The surface that this binder covers is mostly helical: a patch of nonpolar side chains ringed by charged ones, with a loop of glycine and alanine at one edge. It belongs to the putative pre-16S rRNA nuclease of Xanthomonas campestris pv. campestris.

Target sequence: MPEAGAIRPDATVLGFDVGSRRIGVAVGTALGAGARAVAVINVHANGPDWVALDRVHKEWRPAGLVVGDPLTLDDKDQPARKRAHAFARELRERYALPVVLIDERSSSVEAAQRFARERADGRKRRRDADTLDAMAAAVIVERWLSAPEQATLLP

Starting minibinder, 85 residues: QNLLNPPLKSREQREAYIEAMRIFLAFLRNPGPDPSELPFPPGYPPEQRRILEEAAREYLENPDLDPVEAFFRMLERFREYLESQ

In silico complex, binder last:
Amino acid sequence: MPEAGAIRPDATVLGFDVGSRRIGVAVGTALGAGARAVAVINVHANGPDWVALDRVHKEWRPAGLVVGDPLTLDDKDQPARKRAHAFARELRERYALPVVLIDERSSSVEAAQRFARERADGRKRRRDADTLDAMAAAVIVERWLSAPEQATLLP
Amino acid sequence: QNLLNPPLKSREQREAYIEAMRIFLAFLRNPGPDPSELPFPPGYPPEQRRILEEAAREYLENPDLDPVEAFFRMLERFREYLESQ
Repeated sequence: MPEAGAIRPDATVLGFDVGSRRIGVAVGTALGAGARAVAVINVHANGPDWVALDRVHKEWRPAGLVVGDPLTLDDKDQPARKRAHAFARELRERYALPVVLIDERSSSVEAAQRFARERADGRKRRRDADTLDAMAAAVIVERWLSAPEQATLLP
Repeated sequence: QNLLNPPLKSREQREAYIEAMRIFLAFLRNPGPDPSELPFPPGYPPEQRRILEEAAREYLENPDLDPVEAFFRMLERFREYLESQ
């Protein structure tokens, strides 16, 4: 009976980096070539774009879901943790798959985000932001692959 | 071939590599004006901190440097550091 982690070592997983406006998505398996960035899901005023996420879920058919759990240092990251935990619960309800939280030492950088300086045209900036968001999800999956015993099953 | 998961000597080195990736990606996604404001956790090792700060300074001082390229340049330096340990 797998109790810690609750996701089989050979499972295909989707990993998630939950932001206020975008959610990075990556795929990975312990038996494959590691994690790969695969998508970015927009978050609107009424919540994440579940139609877009359903397409990713259908394409990859994951057996488990990994969500980054931002570390709170004296409550500085409390809103980010609330968002990540709420999203994890919605994933559990929607897909009926095991969901684990993996400790991510998130900084207050997201909460104290600064305006990016104008460095290039807007199209390049948007492509770079999408790429970085999806890469962050891939890093979350790599953390889980490296130390799955550090993950906490969402009840 | 997977630059996010290179062969390293130990689990401790892999965890350090993953943490460096997390920190630098957070910086690249919302750069501030000062490399010392990277989101280091408490007690982050000083030599590792220096590597990330130098990479952040390079990015901030070069307006045409692509953030994905800056990320992999940081990773190359970090791997070299780990291999020297």

Every structure and every effect on binding here is a computed estimate, presumably reasonable but not measured. Substitutions are always in the binder, and each mutant is compared with the baseline, the best design so far.

## Mutant 1

Q: What does M21->W + A26->F do to affinity for the target?

A: It lowers predicted affinity sharply. In the binder's first helix, M21 rests on target V139, while A26 has no steady partner. With both aromatic rings, the binder has no reliable placement, perhaps because this helix face cannot fit the added bulk.

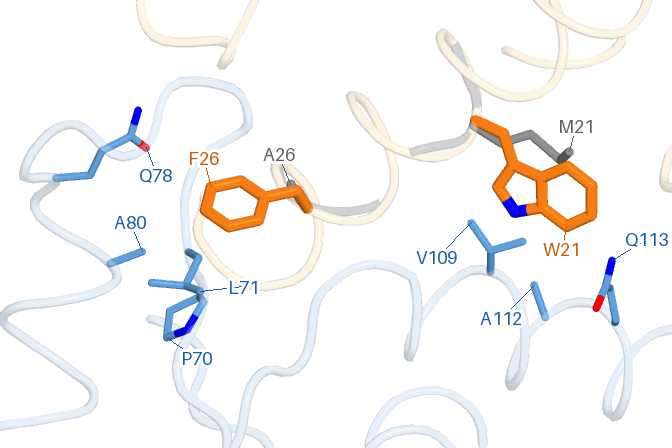
M21->W + A26->F near target V109, A112 and Q113, with the old binder laid onto the new pose, old side chains gray, new ones orange and target residues blue. Throughout, dashed lines are the polar contacts of just the one model drawn; the text goes by what most predictions agree on, which may be fewer bonds.

## Mutant 2

Q: Would L28->I + N30->S be a step backward?

A: Yes, predicted binding worsens. Binder I28 keeps leucine's contact with target L132, while loop position 30 moves from target Q113 to V109. Isoleucine's branching may suit the helix less well, but contacts are also gained elsewhere, so the cause is unclear.

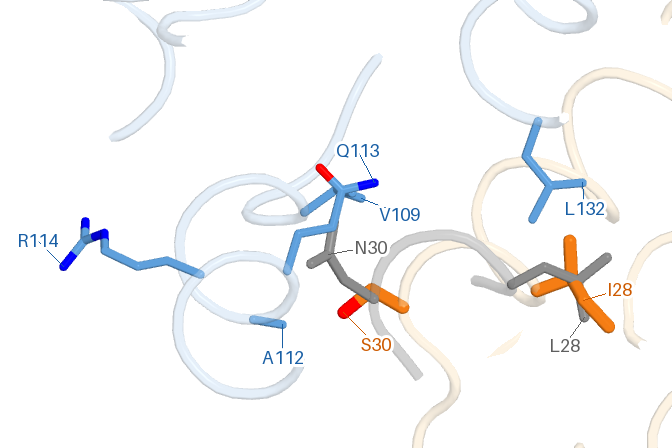
L28->I + N30->S with target V109, Q113 and L132.

## Mutant 3

Q: If we introduce R22->N + Y59->E, should the binder improve?

A: No, expect a steep decline. Binder R22 lies against target E104 and hydrogen-bonds to the R105 backbone, though it sits near the like-charged R143. Y59, in the binder's second helix, makes a backbone hydrogen bond with target R119. The mutant finds no dependable pose, and neither substitution can be blamed alone.

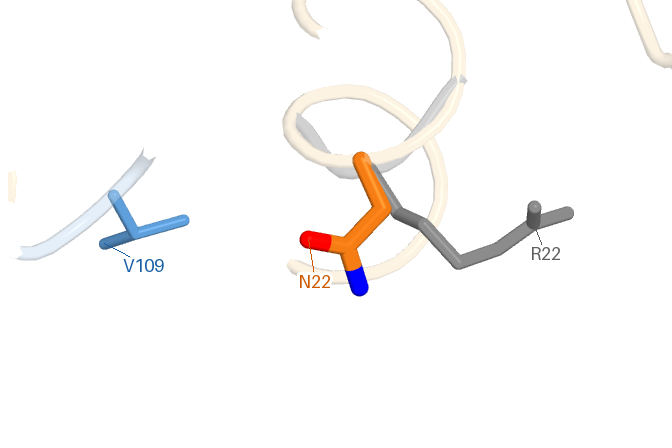
R22->N near target V109, with the old binder overlaid on the new pose.

## Mutant 4

Q: What verdict does R11->S earn?

A: Unfavourable; predicted binding goes down. R11, in the binder's first helix, forms a salt bridge with target E149. Short, neutral serine keeps no steady contact, which suggests that the charge pair matters.

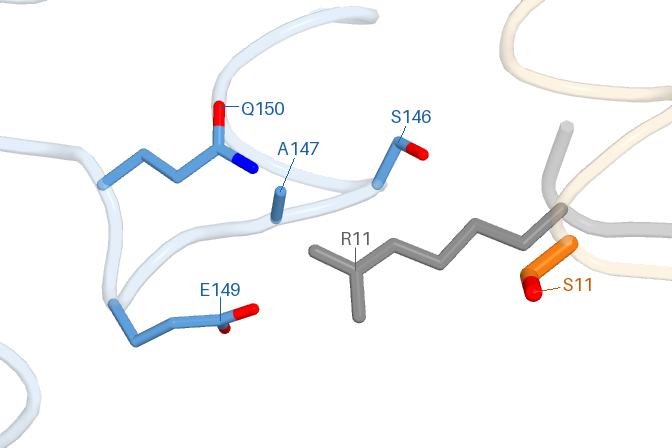
R11->S with target S146, A147 and E149.

## Mutant 5

Q: Does L4->N + I18->V weaken or strengthen the association?

A: It strengthens the predicted association and becomes the baseline. Binder position 4 only grazes the target before and after, and the smaller V18 still rests on target E142 and R143.

The pose shifts, however. Binder L3 now pairs backbones with target A35 and nestles against A138 and V139, while binder N5 loses target E142 and binder E19 loses its salt bridge to target R143. The new anchoring of L3 may explain the gain, though either substitution could be responsible.

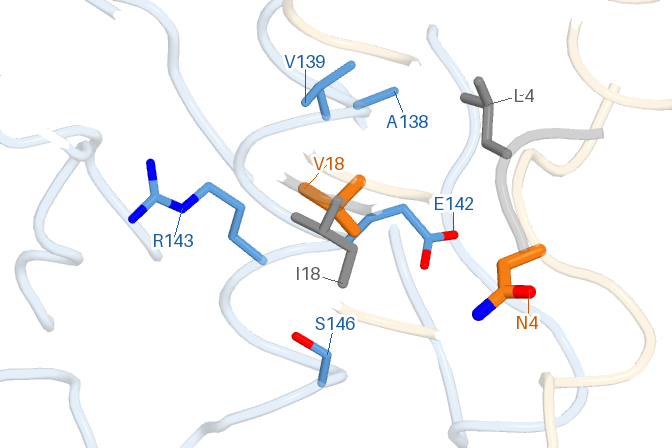
L4->N + I18->V with target A138, V139, E142 and R143.

## Mutant 6

Q: What does N2->D + N5->R do to affinity?

A: It lowers predicted affinity greatly. Both binder asparagines touch target A33, and N2 hydrogen-bonds to its backbone. Instead, D2 meets target R36, and R5 pairs backbones with target G32. Binder L3 leaves target A138 and V139, so the new contacts seem to cost useful nonpolar packing.

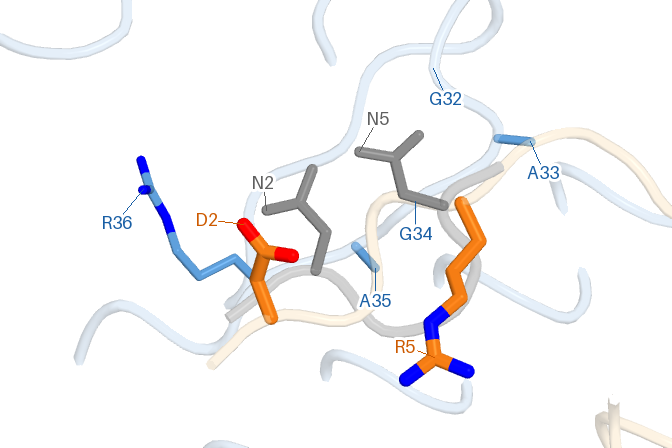
N2->D + N5->R with target G32 through R36.

## Mutant 7

Q: Would D66->E + V68->L set the binder back?

A: Probably; modelled binding appears to worsen. Binder E66 gains a salt bridge to target R127 but stays near the like-charged D128. L68, in the binder's third helix, adds target L132 to T131 and M135. Losses elsewhere, including binder P67 against target D128, may offset these gains.

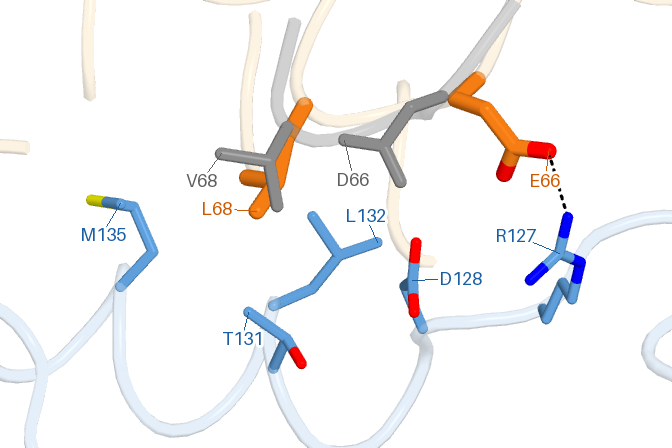
D66->E + V68->L with target R127, D128, L132 and M135.

## Mutant 8

Q: Should we expect R22->D + N30->Y to improve the binder?

A: No, expect a probable decline. Binder D22 turns a like-charge encounter with target R143 into a salt bridge, and Y30 spreads over target A116, R119 and A120. Both look attractive, but binder N2 and L3 lose their hydrogen bonds to target A33 and A35, respectively, which may matter more.

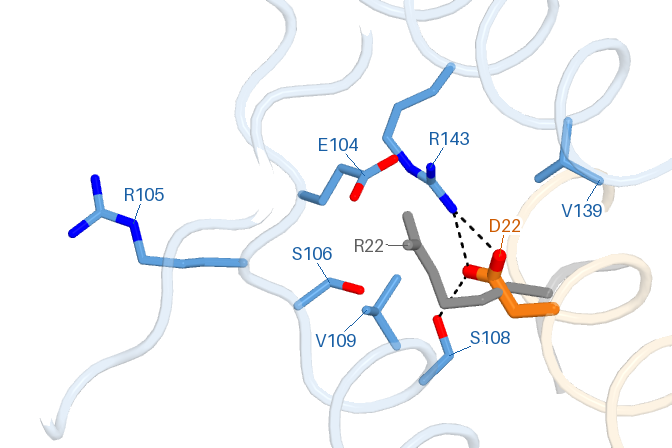
R22->D with target S108 and R143.

## Mutant 9

Q: What is the verdict on V18->G + P39->I?

A: Very unfavourable; predicted binding falls far. Binder V18 sits on target E142 and R143, and the loop residue P39 on target A111, A112 and F115. The mutant has no convincing pose. Glycine removes a side chain and can loosen a helix, while losing proline can free a loop; either could contribute.

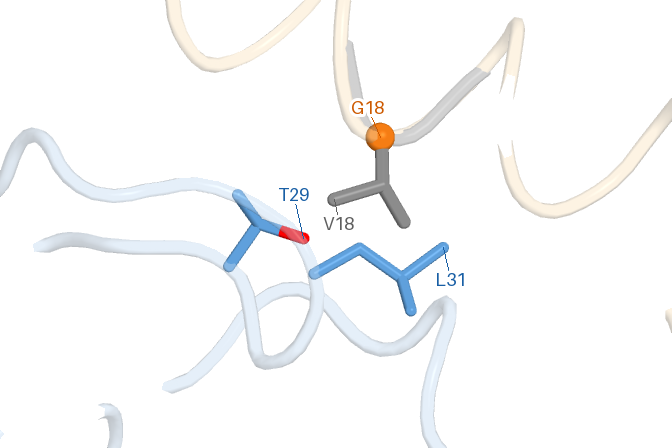
V18->G near target T29 and L31, with the old binder overlaid on the new pose.

## Mutant 10

Q: Does N5->G weaken or strengthen the association?

A: It probably weakens the predicted association. Binder N5 leans on target A33, whereas glycine pairs with its backbone. Binder N2 loses its hydrogen bond there, and L3 leaves target V139 and E142. A more flexible loop may hold that leucine less securely.

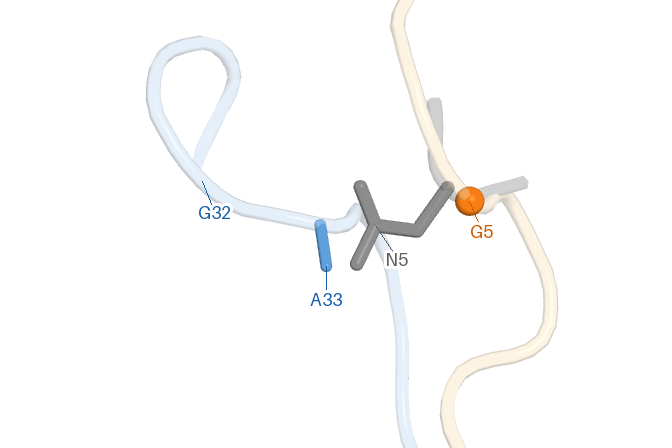
N5->G with target G32 and A33.

## Mutant 11

Q: How does L3->E + P39->E affect affinity?

A: It lowers predicted affinity drastically. Binder L3 covers target A138 and V139, and P39 covers target A111, A112 and F115. With glutamates there, no trustworthy pose emerges, plausibly because burying charge against nonpolar surfaces is costly.

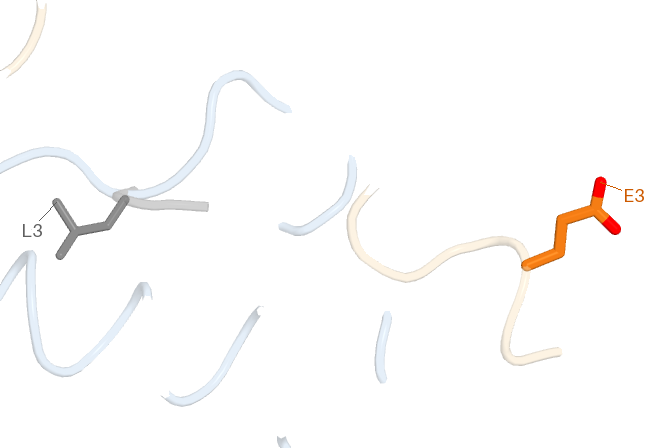
L3->E, with the old binder overlaid on the new pose and no target residue near enough to draw.

## Mutant 12

Q: Would N4->L + G32->L be a step backward?

A: Yes, predicted binding worsens greatly. Binder N4 only brushes target G34 and E142, as binder G32 does target F115 and R119, yet the mutant cannot be placed reliably. Such light contacts explain little. Since the starting design accommodates L4, the loop may need glycine's flexibility at 32, but this is not tested alone.

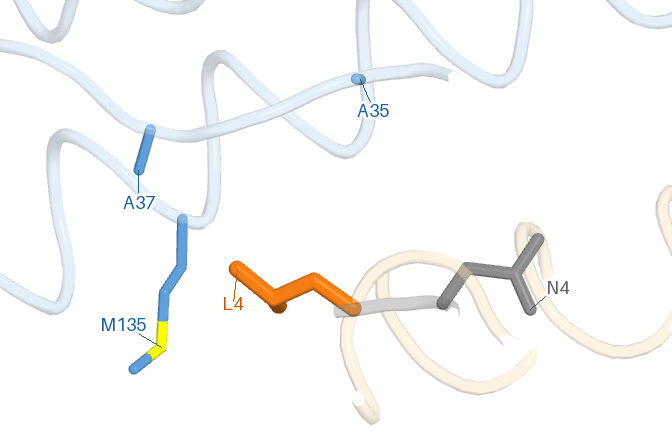
N4->L near target A35, A37 and M135, with the old binder overlaid on the new pose.

## Mutant 13

Q: If we introduce N2->D + R11->P, should the binder improve?

A: No, expect a large decline. Binder N2 holds target A33, and R11 engages target A147 and E149. Without them, no clear pose remains. Proline removes the positive charge and may distort the helix, but N2->D also appears in mutant 6, so both are suspects.

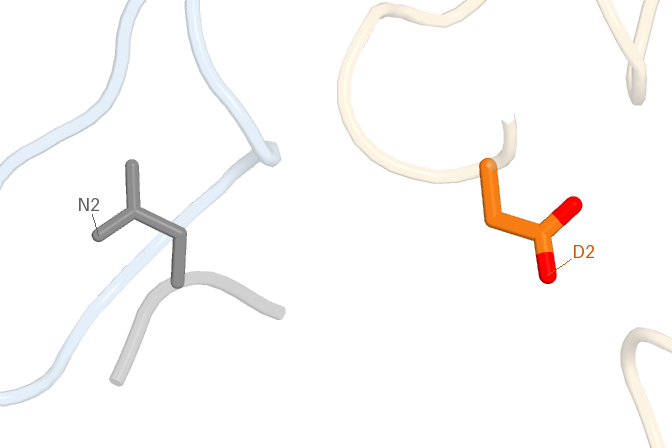
N2->D, with the old binder overlaid on the new pose and no target residue within drawing range.

## Mutant 14

Q: What verdict does P7->Y + N30->L earn?

A: Neutral; predicted binding is about flat, and the baseline stays. Binder P7 skims target G32, while tyrosine finds no steady partner. Binder position 30 trades packing on target F115 and R119 for glancing contact with A116 and R119. New hydrogen bonds from binder N4 to the target's G32 and A33 backbone may compensate.

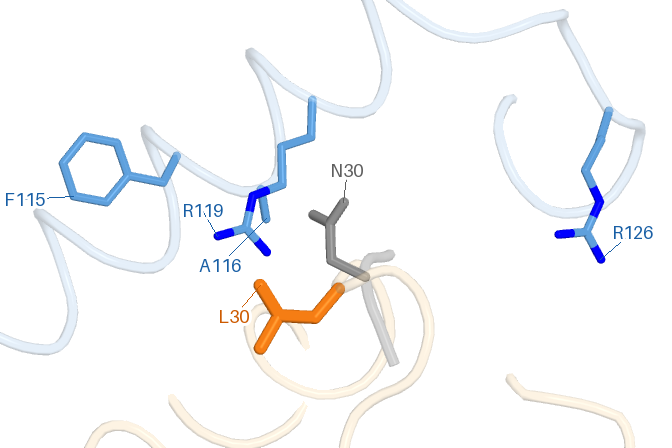
N30->L with target F115, A116 and R119.

## Mutant 15

Q: Does M21->Y + N30->Q weaken or strengthen the association?

A: It weakens the predicted association severely. Binder M21 fits against target V139 and E142, and N30 against target F115 and R119. The mutant has no settled placement. As in mutant 1, a rigid ring at 21 may fit poorly, although both mutants carry a second substitution.

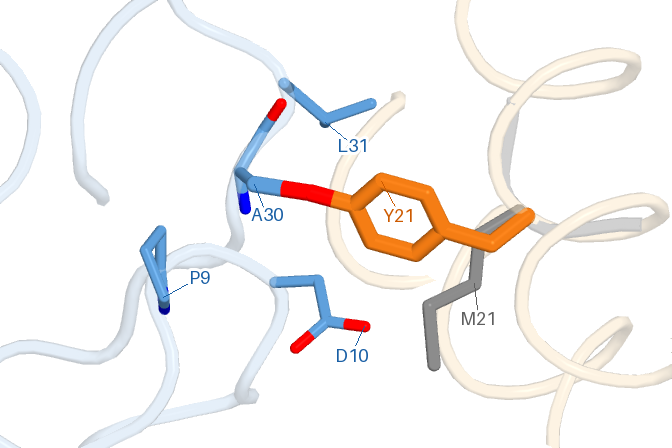
M21->Y near target P9, D10, A30 and L31, with the old binder overlaid on the new pose.

## Mutant 16

Q: What does R22->S + P33->K do to affinity?

A: It raises predicted affinity, giving a new baseline. Binder R22 puts a positive charge beside target R143, whereas serine hydrogen-bonds to it. Binder E19 regains its salt bridge to that arginine and hydrogen-bonds to target S106, although binder R29 loses target D17. Binder position 33 goes from grazing target R119 to no steady contact.

Relief of repulsion is plausible, but serine is not tested alone, and mutants 3 and 8 also remove the arginine without benefit.

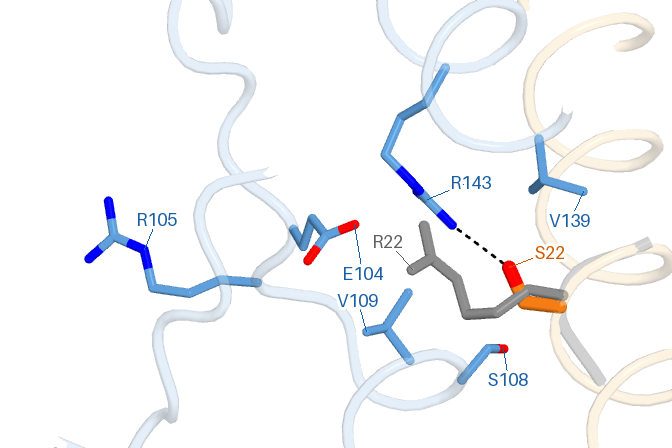
R22->S with target S108 and R143.

## Mutant 17

Q: Would N30->Y + P31->E be a step backward?

A: No, predicted binding more or less stands still, and the baseline is kept. Binder Y30 retains the backbone hydrogen bond to target R119 and adds packing on F115, A116 and R123. E31 replaces proline's faint contacts with a salt bridge to target R126. These additions bring no clear gain, perhaps because binder L25 loses target L132.

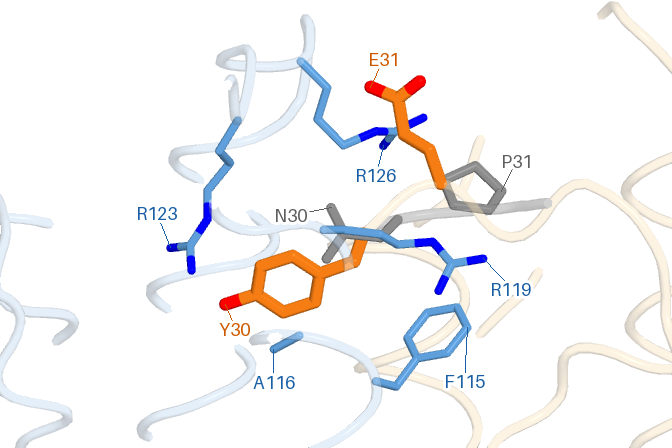
N30->Y + P31->E with target F115, R119, R123 and R126.

## Mutant 18

Q: Should we expect E15->T to improve the binder?

A: Yes, a slight improvement is expected, and it becomes the baseline. E15, in the binder's first helix, only just reaches target S146 and A147, and threonine has no steady partner. The contacts do not explain the gain.

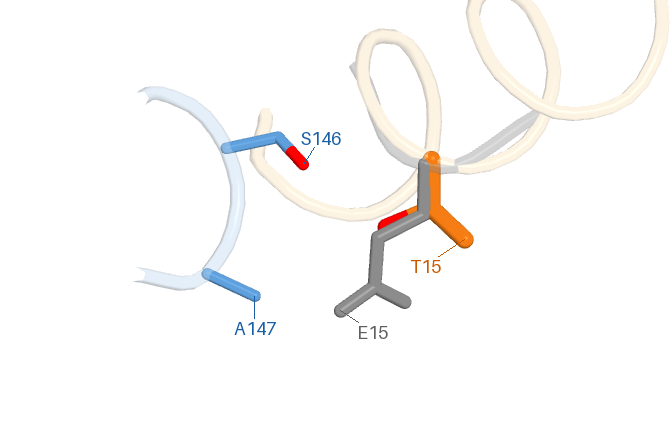
E15->T with target S146 and A147.

## The design and its target

The best design carries L4->N + E15->T + I18->V + R22->S + P33->K. It is predicted to bind far better than the start, with a confidently modelled interface.

Its sequence: QNLNNPPLKSREQRTAYVEAMSIFLAFLRNPGKDPSELPFPPGYPPEQRRILEEAAREYLENPDLDPVEAFFRMLERFREYLESQ

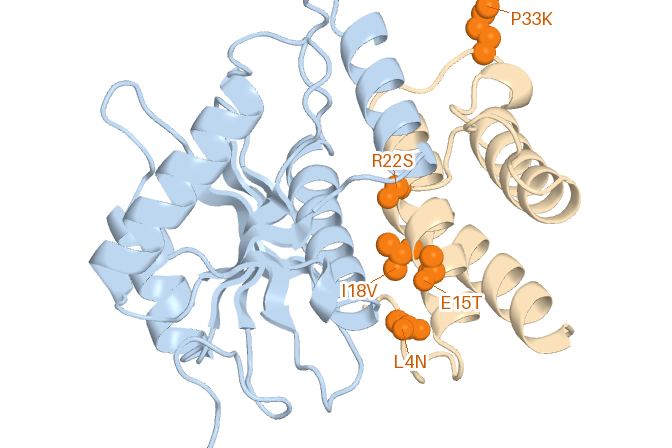
The whole final complex, with the target pale blue, the binder pale orange and side chains that differ from the start as orange spheres.

The predictions favour a nonpolar centre. Binder L3, V18 and M21 cover the target helix from A138 to R143; binder L25, V68, F71 and F72 gather around target M135; and binder P39 rests on target A112 and F115.

Around that centre, they favour well-matched polar groups: asparagines at binder 2 and 5 against target A33, arginine at 11 for target E149, and a small, neutral hydrogen-bonding side chain at 22 for target R143. Binder R29, never substituted, pairs with target D17 and D133 in the final model.

The predictions argue against removing binder R11 and, with less certainty, glycine at 5. From paired substitutions, they also caution against aromatic rings at 21, glycine at 18, and negative charge at 2, 3 or 39. Extra contacts at the rim bring no dependable predicted gain, particularly when binder L3 is pulled from its nonpolar seat.